The target was a metal-binding protein from Halosegnis, or possibly one domain of it.

Target sequence: MRKQELLHVHALLAAVEQFCETTLDTEVDTETYERLRVRPNSIHASKRSHEDAVFALARALDESVTEPSASESVESTTELTAD

Starting antibody Fv, numbered sequentially along each chain: VH: QVQLPESGPRLVKPSETLSLTCSVSGEPISSEDYSWTWIRQHPGKGLEWIGNIFDDGETFYSPSLKTRLTISIDTSKNQFYLRLNSATAADTAVYYCARERIPSLEQLNAIYGMSVWGQGTTVTVSS VL: DIVMTQSPLSLPVTPGEPASISCRSSQSLEDKYGNVDLDWYLQKPGQSPQLLIYLLSNRASGVPDRFSGSGSGTYFTLKISRVEAEDVGVYYCMQSSGLPWTFGQGTKVEIK

Predicted structure:
């Protein structure tokens, strides 16, 4: 994937994360994404850094959607920490 | 021990090309966990970032220098290079190379930043 | 360019006493998650710069716990809880939030 296309995917996933939290009131565990310290506008970051960030966001979003609708109260830890 | 000695001509004439080599020892330069950086320090002044390069050849340059600047990497020689065309007296400085650790999914808890520096080499641009 | 402004530029200190250096950026270095791309470097007399603090508050390997970094937004502080003679040199803050990466002008710490 070209870097420019990757940056668009990164920006899209960041927007989806924001939509989940603000509109759907769904908690997304973004700890791994935060620690990578790469954002869609990080022009100084390598293509590989943006790939890692995209993977971290995609995984966080996937886990927030695949948990039972009790994501607001669940104690299950079989995969990741509850929201 | 990782070391980053800088080398190249110490005297460069105006309008000629300033060329420096950073030789990396103690680890392979081909690691995707690092970026390789040039920094300079003008006489009696502070530090100025010049640019950096990744193992795949991707570069980021200071906007004020980018029209004259090329940074390149040779993973087979374990070296990276600085080339600054059309040198002027304003390019007189001590030049450092440095290694920066970048975050990755594999090691989120590493020490980041420019933790390894060369000893510096003075380049004078004068006729 | 993000301008980094250090204060003071010269800091005479007495060994055993605390010291504090401030660094101000011309725009916020903080992302929406509270992360700050700010490092501190020390250049001892006759030496290359060395990393002291990375990502606002994390000490680099071998850096004594008397050094601490803090701050938010556009204002950042490096503190030395008890200055020792080996702490003399020029301290630089640096931001890596935007290109070009920029340093403060340096704070020269010396024993009075």
């Amino acid at each position: 994937m070209r870097k420019q296309e990757l940056l668009h995917v990164h920006a899209l996933l960041a927007a989806v994360e924001q939509f989940c939290e603000t509109t759907l009131d769904t908690e997304v565990d973004t700890e791994t994404y935060e620690r990578l310290r790469v954002r869609p506008n990080s022009i100084h970051a390598s293509k590989r850094s943006h790939e890692d960030a995209v993977f971290a966001l995609a995984r966080a979003l996937d886990e927030s959607v695949t948990e039972p609708s009790a994501s607001e109260s669940v104690e299950s830890t079989t995969e990741l920490t509850a929201d | 021990q990782v070391q980053l000695p800088e080398s190249g001509p110490r005297l460069v004439k105006p309008s000629e090309t300033l060329s420096l080599t950073c030789s990396v020892s103690g680890e392979p330069i081909s690691s995707e966990d690092y970026s390789w950086t040039w920094i300079r320090q003008h006489p009696g002044k502070g530090l100025e970032w010049i640019g950096n390069i990744f193992d795949d050849g991707e570069t980021f340059y200071s906007p004020s220098l980018k029209t004259r600047l090329t940074i390149s990497i040779d993973t087979s020689k374990n070296q990276f290079y600085l080339r600054l065309n059309s040198a002027t007296a304003a390019d007189t400085a001590v030049y450092y190379c440095a290694r920066e650790r970048i975050p990755s999914l594999e090691q989120l808890n590493a020490i980041y930043g420019m933790s390894v520096w060369g000893q510096g080499t003075t380049v004078t641009v004068s006729s | 360019d993000i301008v980094m402004t250090q204060s003071p530029l010269s800091l005479p200190v007495t060994p055993g006493e605390p010291a504090s250096i401030s660094c101000r950026s011309s725009q916020s270095l903080e992302d929406k998650y509270g992360n700050v791309d700010l490092d501190w470097y020390l250049q001892k007399p006759g030496q290359s710069p060395q990393l002291l603090i990375y990502l606002l508050s994390n000490r680099a390997s071998g850096v004594p716990d008397r050094f601490s970094g803090s701050g938010s937004g556009t204002y950042f502080t490096l503190k030395i809880s008890r200055v020792e003679a080996e702490d003399v040199g020029v301290y630089y803050c640096m931001q890596s939030s935007g290109l070009p990466w920029t340093f403060g002008q340096g704070t020269k710490v010396e024993i009075k």

All structures and shifts in binding were computed, and none was measured.

The first candidate combined heavy-chain D55->L with light-chain Y33->N + D37->T + S96->T. Light-chain Y33 had packed against target Y33, E34 and R39, and light-chain D37 had formed a salt bridge with target R37; the other replaced residues contributed little contact. The modelled interface deteriorated sharply. No reliable pose emerged, so the lost ring and charge were only plausible causes.

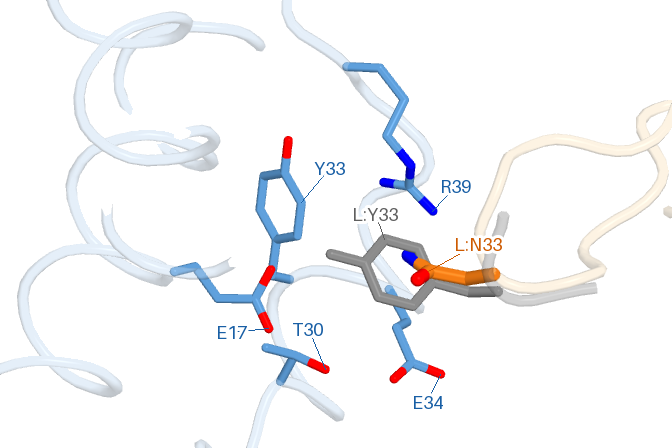
Light-chain Y33->N is overlaid on the earlier pose near target Y33, E34 and R39, with the old side chain gray, the new one orange and target residues blue. The close-ups each come from a single predicted structure, whose polar contacts are dashed; a bond that most other predictions lack is treated as absent in the text.

Heavy-chain F54->W + F60->S + L105->F was tried with light-chain D31->I. In order, the original residues had touched target S46; I43, H44 and A45; L36, D52 and F55; and R39, the last through a salt bridge. This candidate came out far behind in the prediction. Its placement was uncertain, but crowding by the larger rings or loss of the charge pair may have contributed.

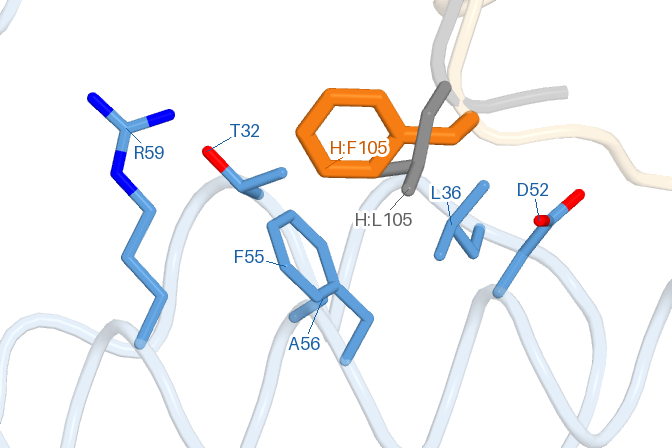
Heavy-chain L105->F is shown with target L36, D52 and F55.

Next came heavy-chain E32->M + D55->N + L108->F with light-chain D37->E. Heavy-chain E32 and light-chain D37 had paired with target R48 and R37 respectively, heavy-chain L108 had rested on target T32, R35 and L36, and heavy-chain D55 had no persistent partner. The combination was predicted to impair binding severely. Without a trustworthy pose, the damage could not be traced.

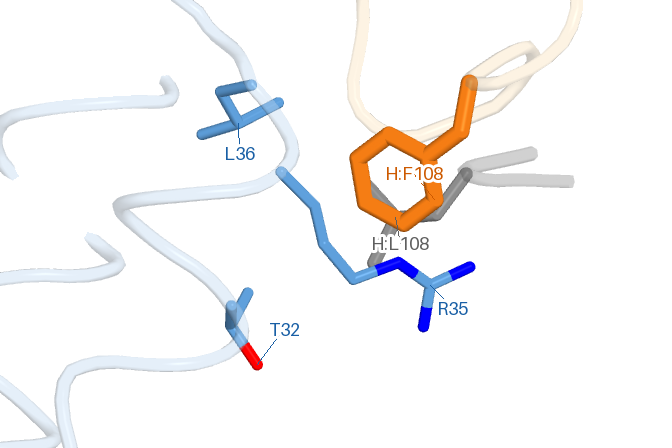
Heavy-chain L108->F is shown with target T32, R35 and L36.

Light-chain W101->F replaced a CDR-L3 tryptophan that only grazed target H44. The modelled interface improved, and this candidate became the incumbent. The phenylalanine packed against target H44, while heavy-chain E58 and F60 gained contact with target S46, and heavy-chain P103 with target R37. The smaller ring probably let the target loop settle closer.

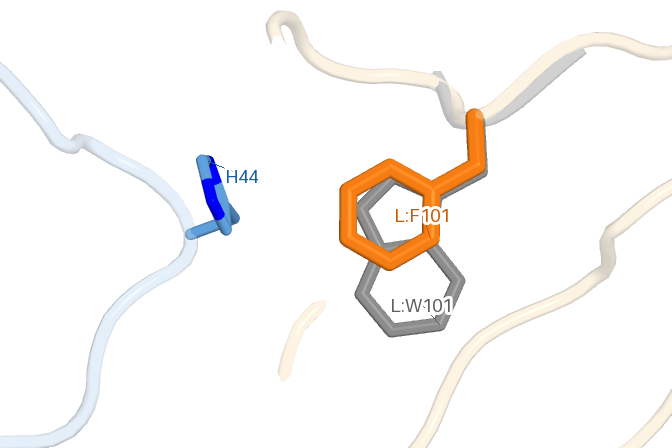
Light-chain W101->F is shown with target H44.

Heavy-chain D55->G + F60->P was paired with light-chain V36->F + L99->F. In the incumbent, heavy-chain D55 formed a salt bridge with target R48 and heavy-chain F60 covered target I43 to S46. Light-chain V36 made a backbone hydrogen bond to target R37, and light-chain L99 touched target I43. The candidate came out about level in the prediction and was not kept. The salt bridge vanished, the hold on target R37 loosened, and the proline and the phenylalanine at light-chain 99 both met target H44. The contacts did not explain why the losses cost so little.

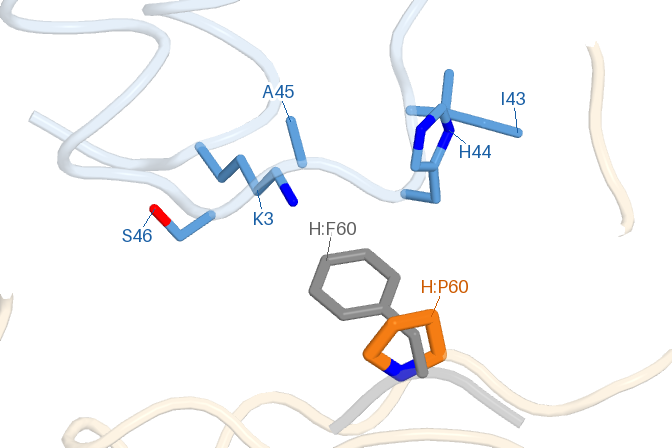
Heavy-chain F60->P is shown with target I43, H44, A45 and S46.

Another candidate carried heavy-chain F54->L + N109->D + Y112->R and light-chain N35->H. Heavy-chain F54 had packed on target S46, heavy-chain N109 and light-chain N35 had hydrogen-bonded to target R35 and R37 respectively, and heavy-chain Y112 had no lasting contact. It was a better predicted binder and became the incumbent. The aspartate formed a salt bridge with target R35, and the arginine hydrogen-bonded to the backbone of target R35 and L36. The histidine reached target E34 while still touching R37, and the leucine stayed on target S46. The polar gains around this helix end probably mattered, though no change was isolated.

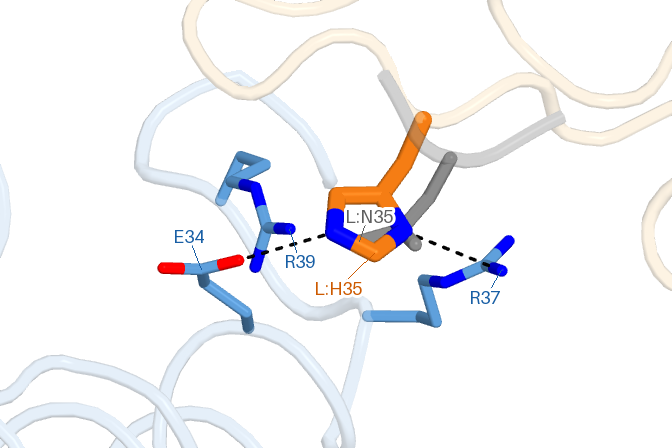
Light-chain N35->H is shown with target E34, R37 and R39.

Heavy-chain F60->W + R112->Y was combined with light-chain K32->Y + Y33->L. The heavy-chain residues had contacted target H44 and the R35–L36 backbone respectively. Light-chain K32 had formed a salt bridge with target E17, and light-chain Y33 had hydrogen-bonded to E17 while packing on target T30, Y33, E34 and R39. These changes were expected to hurt. The tryptophan added target I43 and the tyrosine at light-chain 32 added target A14 and Q18, but the arginine's backbone bonds and the salt bridges to target E17 and R37 disappeared. The new contacts apparently could not replace them.

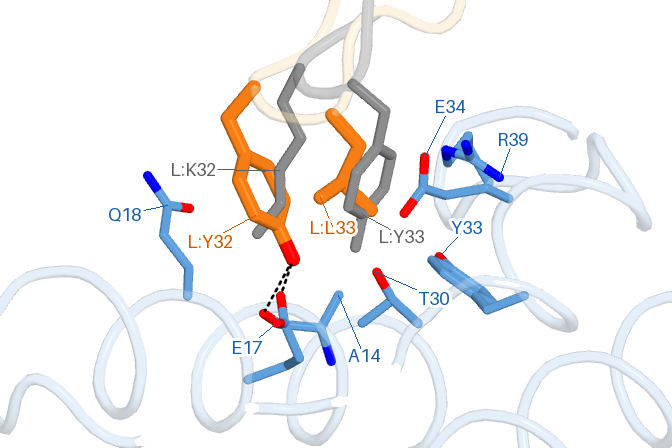
Light-chain Y33->L + K32->Y is shown with target E17, Q18, Y33 and E34.

In heavy-chain S30->N + E100->I + I102->E + Q107->G, only I102 had held a steady contact, packing on target S46. This candidate came out ahead in the prediction and became the incumbent. The new CDR-H3 glutamate hydrogen-bonded to target S49 and the S46 backbone, and neighbouring heavy-chain P103 gained packing on S49. A hydrogen-bond acceptor probably suited this serine-rich patch, although the other changes, still without steady contacts, could have helped by reshaping the loops.

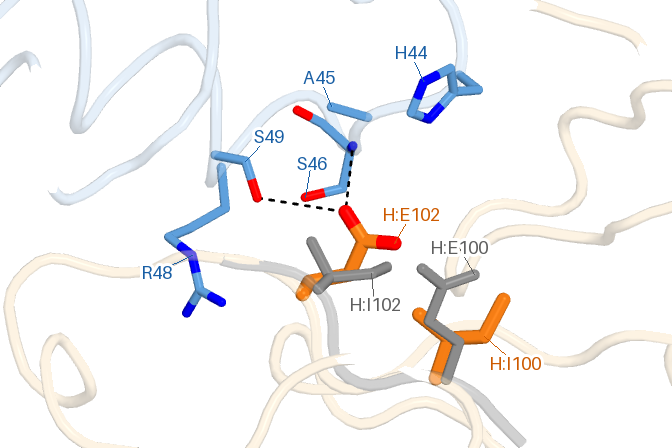
Heavy-chain I102->E + E100->I is shown with target S46, R48 and S49.

Heavy-chain P103->V + L108->P was tested with light-chain Y33->F + L99->I. In order, these positions had contacted target L36, V38 and S49; R35 and L36; E17, Y33, E34 and R39; and I43 and H44. The result was a poorer predicted binder. The pose shifted, both altered heavy-chain positions disengaged, and the phenylalanine lacked the hydroxyl to bond with target E17. Removing one proline and adding another may have distorted CDR-H3.

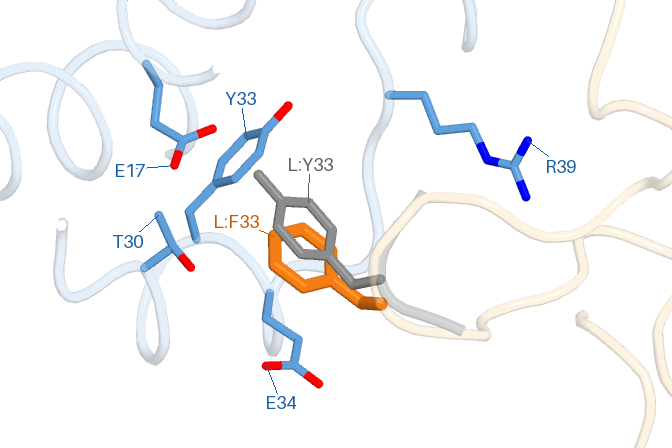
Light-chain Y33->F is shown with target E17, T30, Y33, E34 and R39.

Heavy-chain S104->E altered a serine that lightly brushed target L36, R48 and D52. The modelled interface deteriorated. The glutamate gained no firm contact, and heavy-chain E102 and P103 lost hydrogen bonds to target S46 and S49 respectively. A longer, negative side chain near target D52 may have displaced the loop.

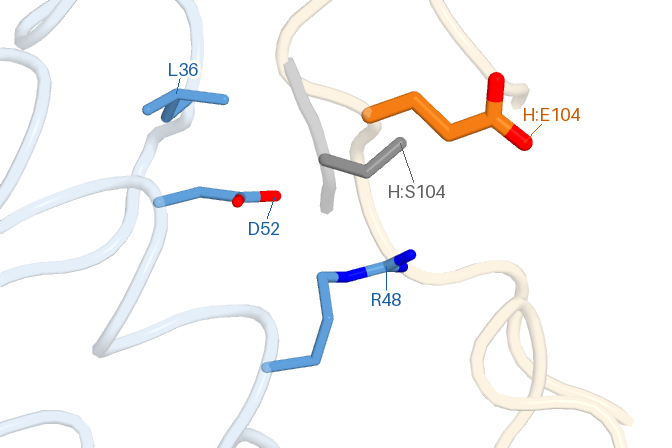
Heavy-chain S104->E is shown with target L36, R48 and D52.

Light-chain L99->I, this time alone, replaced the leucine lying against target I43 and H44. Predicted binding was essentially unchanged, and the incumbent stayed. The isoleucine retained only target H44, suggesting that the contact with I43 was dispensable here.

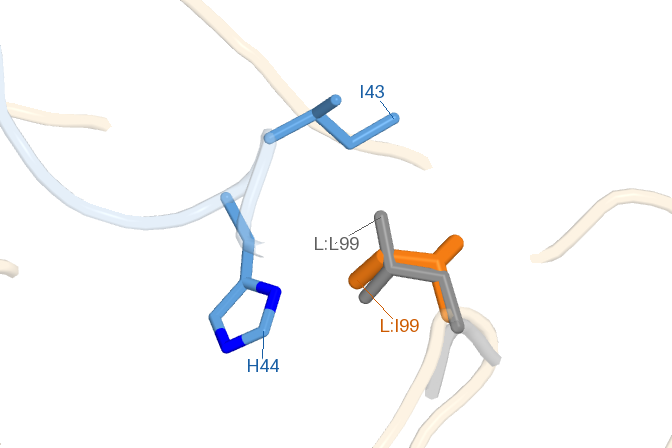
Light-chain L99->I is shown with target I43 and H44.

Light-chain D31->E lengthened the acid paired with target R39. The modelled interface neither improved nor deteriorated appreciably, and the change was dropped. The salt bridge survived, probably because the flexible arginine accommodated either length.

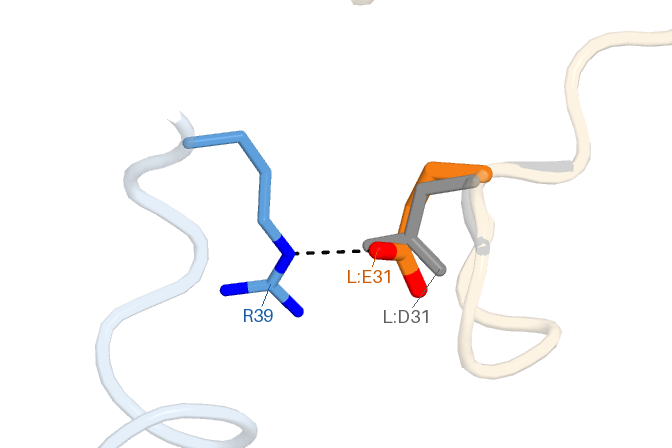
Light-chain D31->E is shown with target R39.

Light-chain S96->D placed a charge where serine had just skimmed target H44. It was expected to make little difference and was not adopted. The aspartate remained equally marginal, apparently finding no partner.

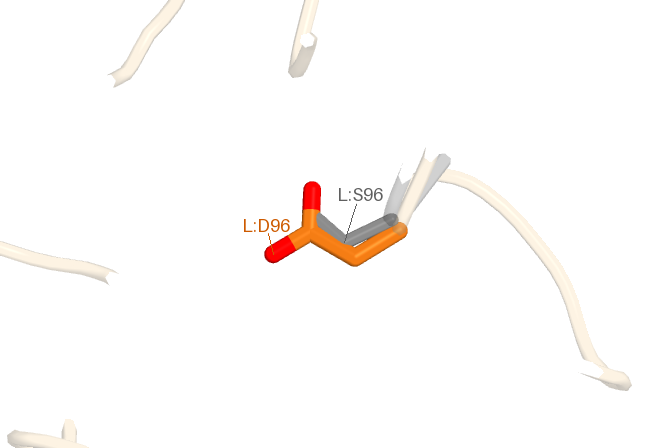
Light-chain S96->D is shown, with no target residue near enough to be drawn.

Heavy-chain S104->D + L105->Y was joined to light-chain Y33->Q + F101->Y. Heavy-chain S104 had been peripheral, whereas heavy-chain L105 had packed on target L36, D52 and F55. Light-chain Y33 had engaged target E17, Y33, E34 and R39, and light-chain F101 target H44. The candidate was a far poorer predicted binder. It could not be placed reliably, though an acid at heavy-chain 104 may again have been unfavorable.

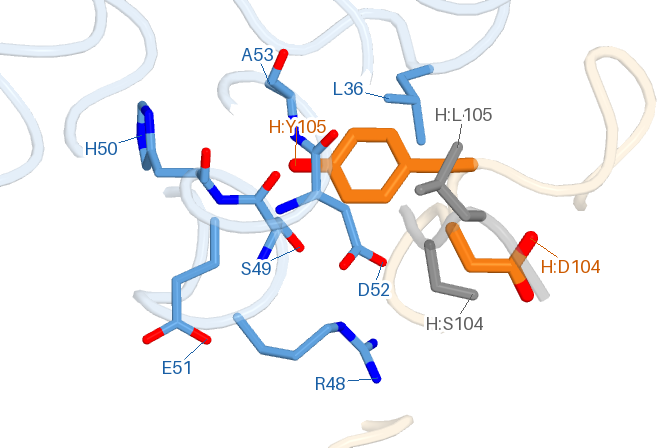
Heavy-chain L105->Y + S104->D is overlaid on the earlier pose near target L36, R48 and D52.

Heavy-chain P103->F was tried with light-chain D31->Q + Y33->R + H35->Q. The proline had contacted target L36, V38 and S49, while the light-chain residues had held target R39; E17, Y33, E34 and R39; and R37, in that order. The combination was predicted to impair binding greatly. The new arginine formed salt bridges with target E17, E21 and E34, but light-chain 31 lost its own with target R39. The phenylalanine kept only target L36, heavy-chain L105 left target F55, and heavy-chain R112 lost its bonds to the target backbone. Disruption of CDR-H3 probably outweighed the added charge pairs.

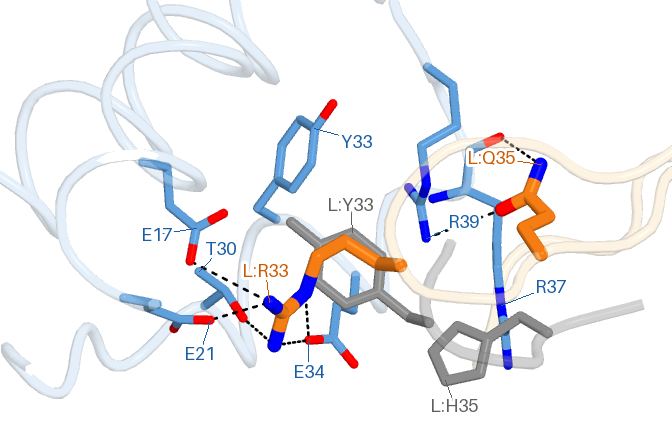
Light-chain Y33->R + H35->Q is shown with target E17, E21, E34, R37 and R39.

The best design, a far better predicted binder than the start and one with a confidently modelled interface, carried heavy-chain S30->N + F54->L + E100->I + I102->E + Q107->G + N109->D + Y112->R and light-chain N35->H + W101->F.

Final sequence: VH: QVQLPESGPRLVKPSETLSLTCSVSGEPINSEDYSWTWIRQHPGKGLEWIGNILDDGETFYSPSLKTRLTISIDTSKNQFYLRLNSATAADTAVYYCARIREPSLEGLDAIRGMSVWGQGTTVTVSS VL: DIVMTQSPLSLPVTPGEPASISCRSSQSLEDKYGHVDLDWYLQKPGQSPQLLIYLLSNRASGVPDRFSGSGSGTYFTLKISRVEAEDVGVYYCMQSSGLPFTFGQGTKVEIK

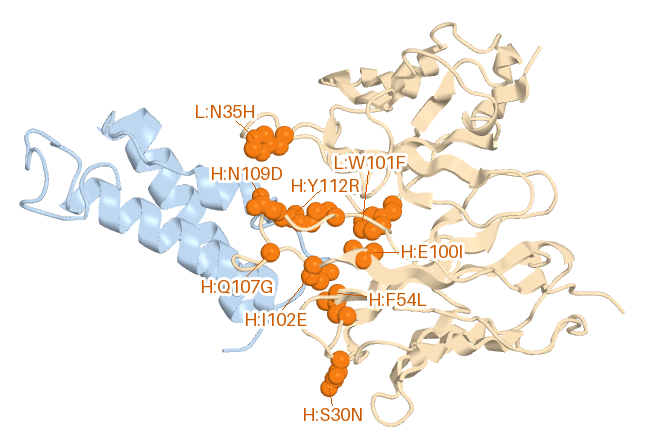
The final complex is shown with the target pale blue, the binder pale orange and side chains differing from the start as orange spheres.

The predictions favored a compact hydrophobic CDR-H3 surface, with heavy-chain P103, L105 and L108 around target L36, supported by heavy-chain E102 bonding to target S46 and S49 and heavy-chain R112 to the target R35–L36 backbone. Acids faced the target's basic residues: heavy-chain D109 at R35, D33 at R48 and E58 at K3, and light-chain D37 at R37 and D31 (or glutamate) at R39. Light-chain K32 and Y33 engaged target E17, and light-chain H35 held target R37. Target H44 suited phenylalanine over tryptophan at light-chain 101, with leucine or isoleucine at light-chain 99.

The predictions disfavored an acid at heavy-chain 104. Candidates that replaced light-chain Y33 or D37, or heavy-chain P103, L105 or L108, also all fell behind, although those changes were never tested alone.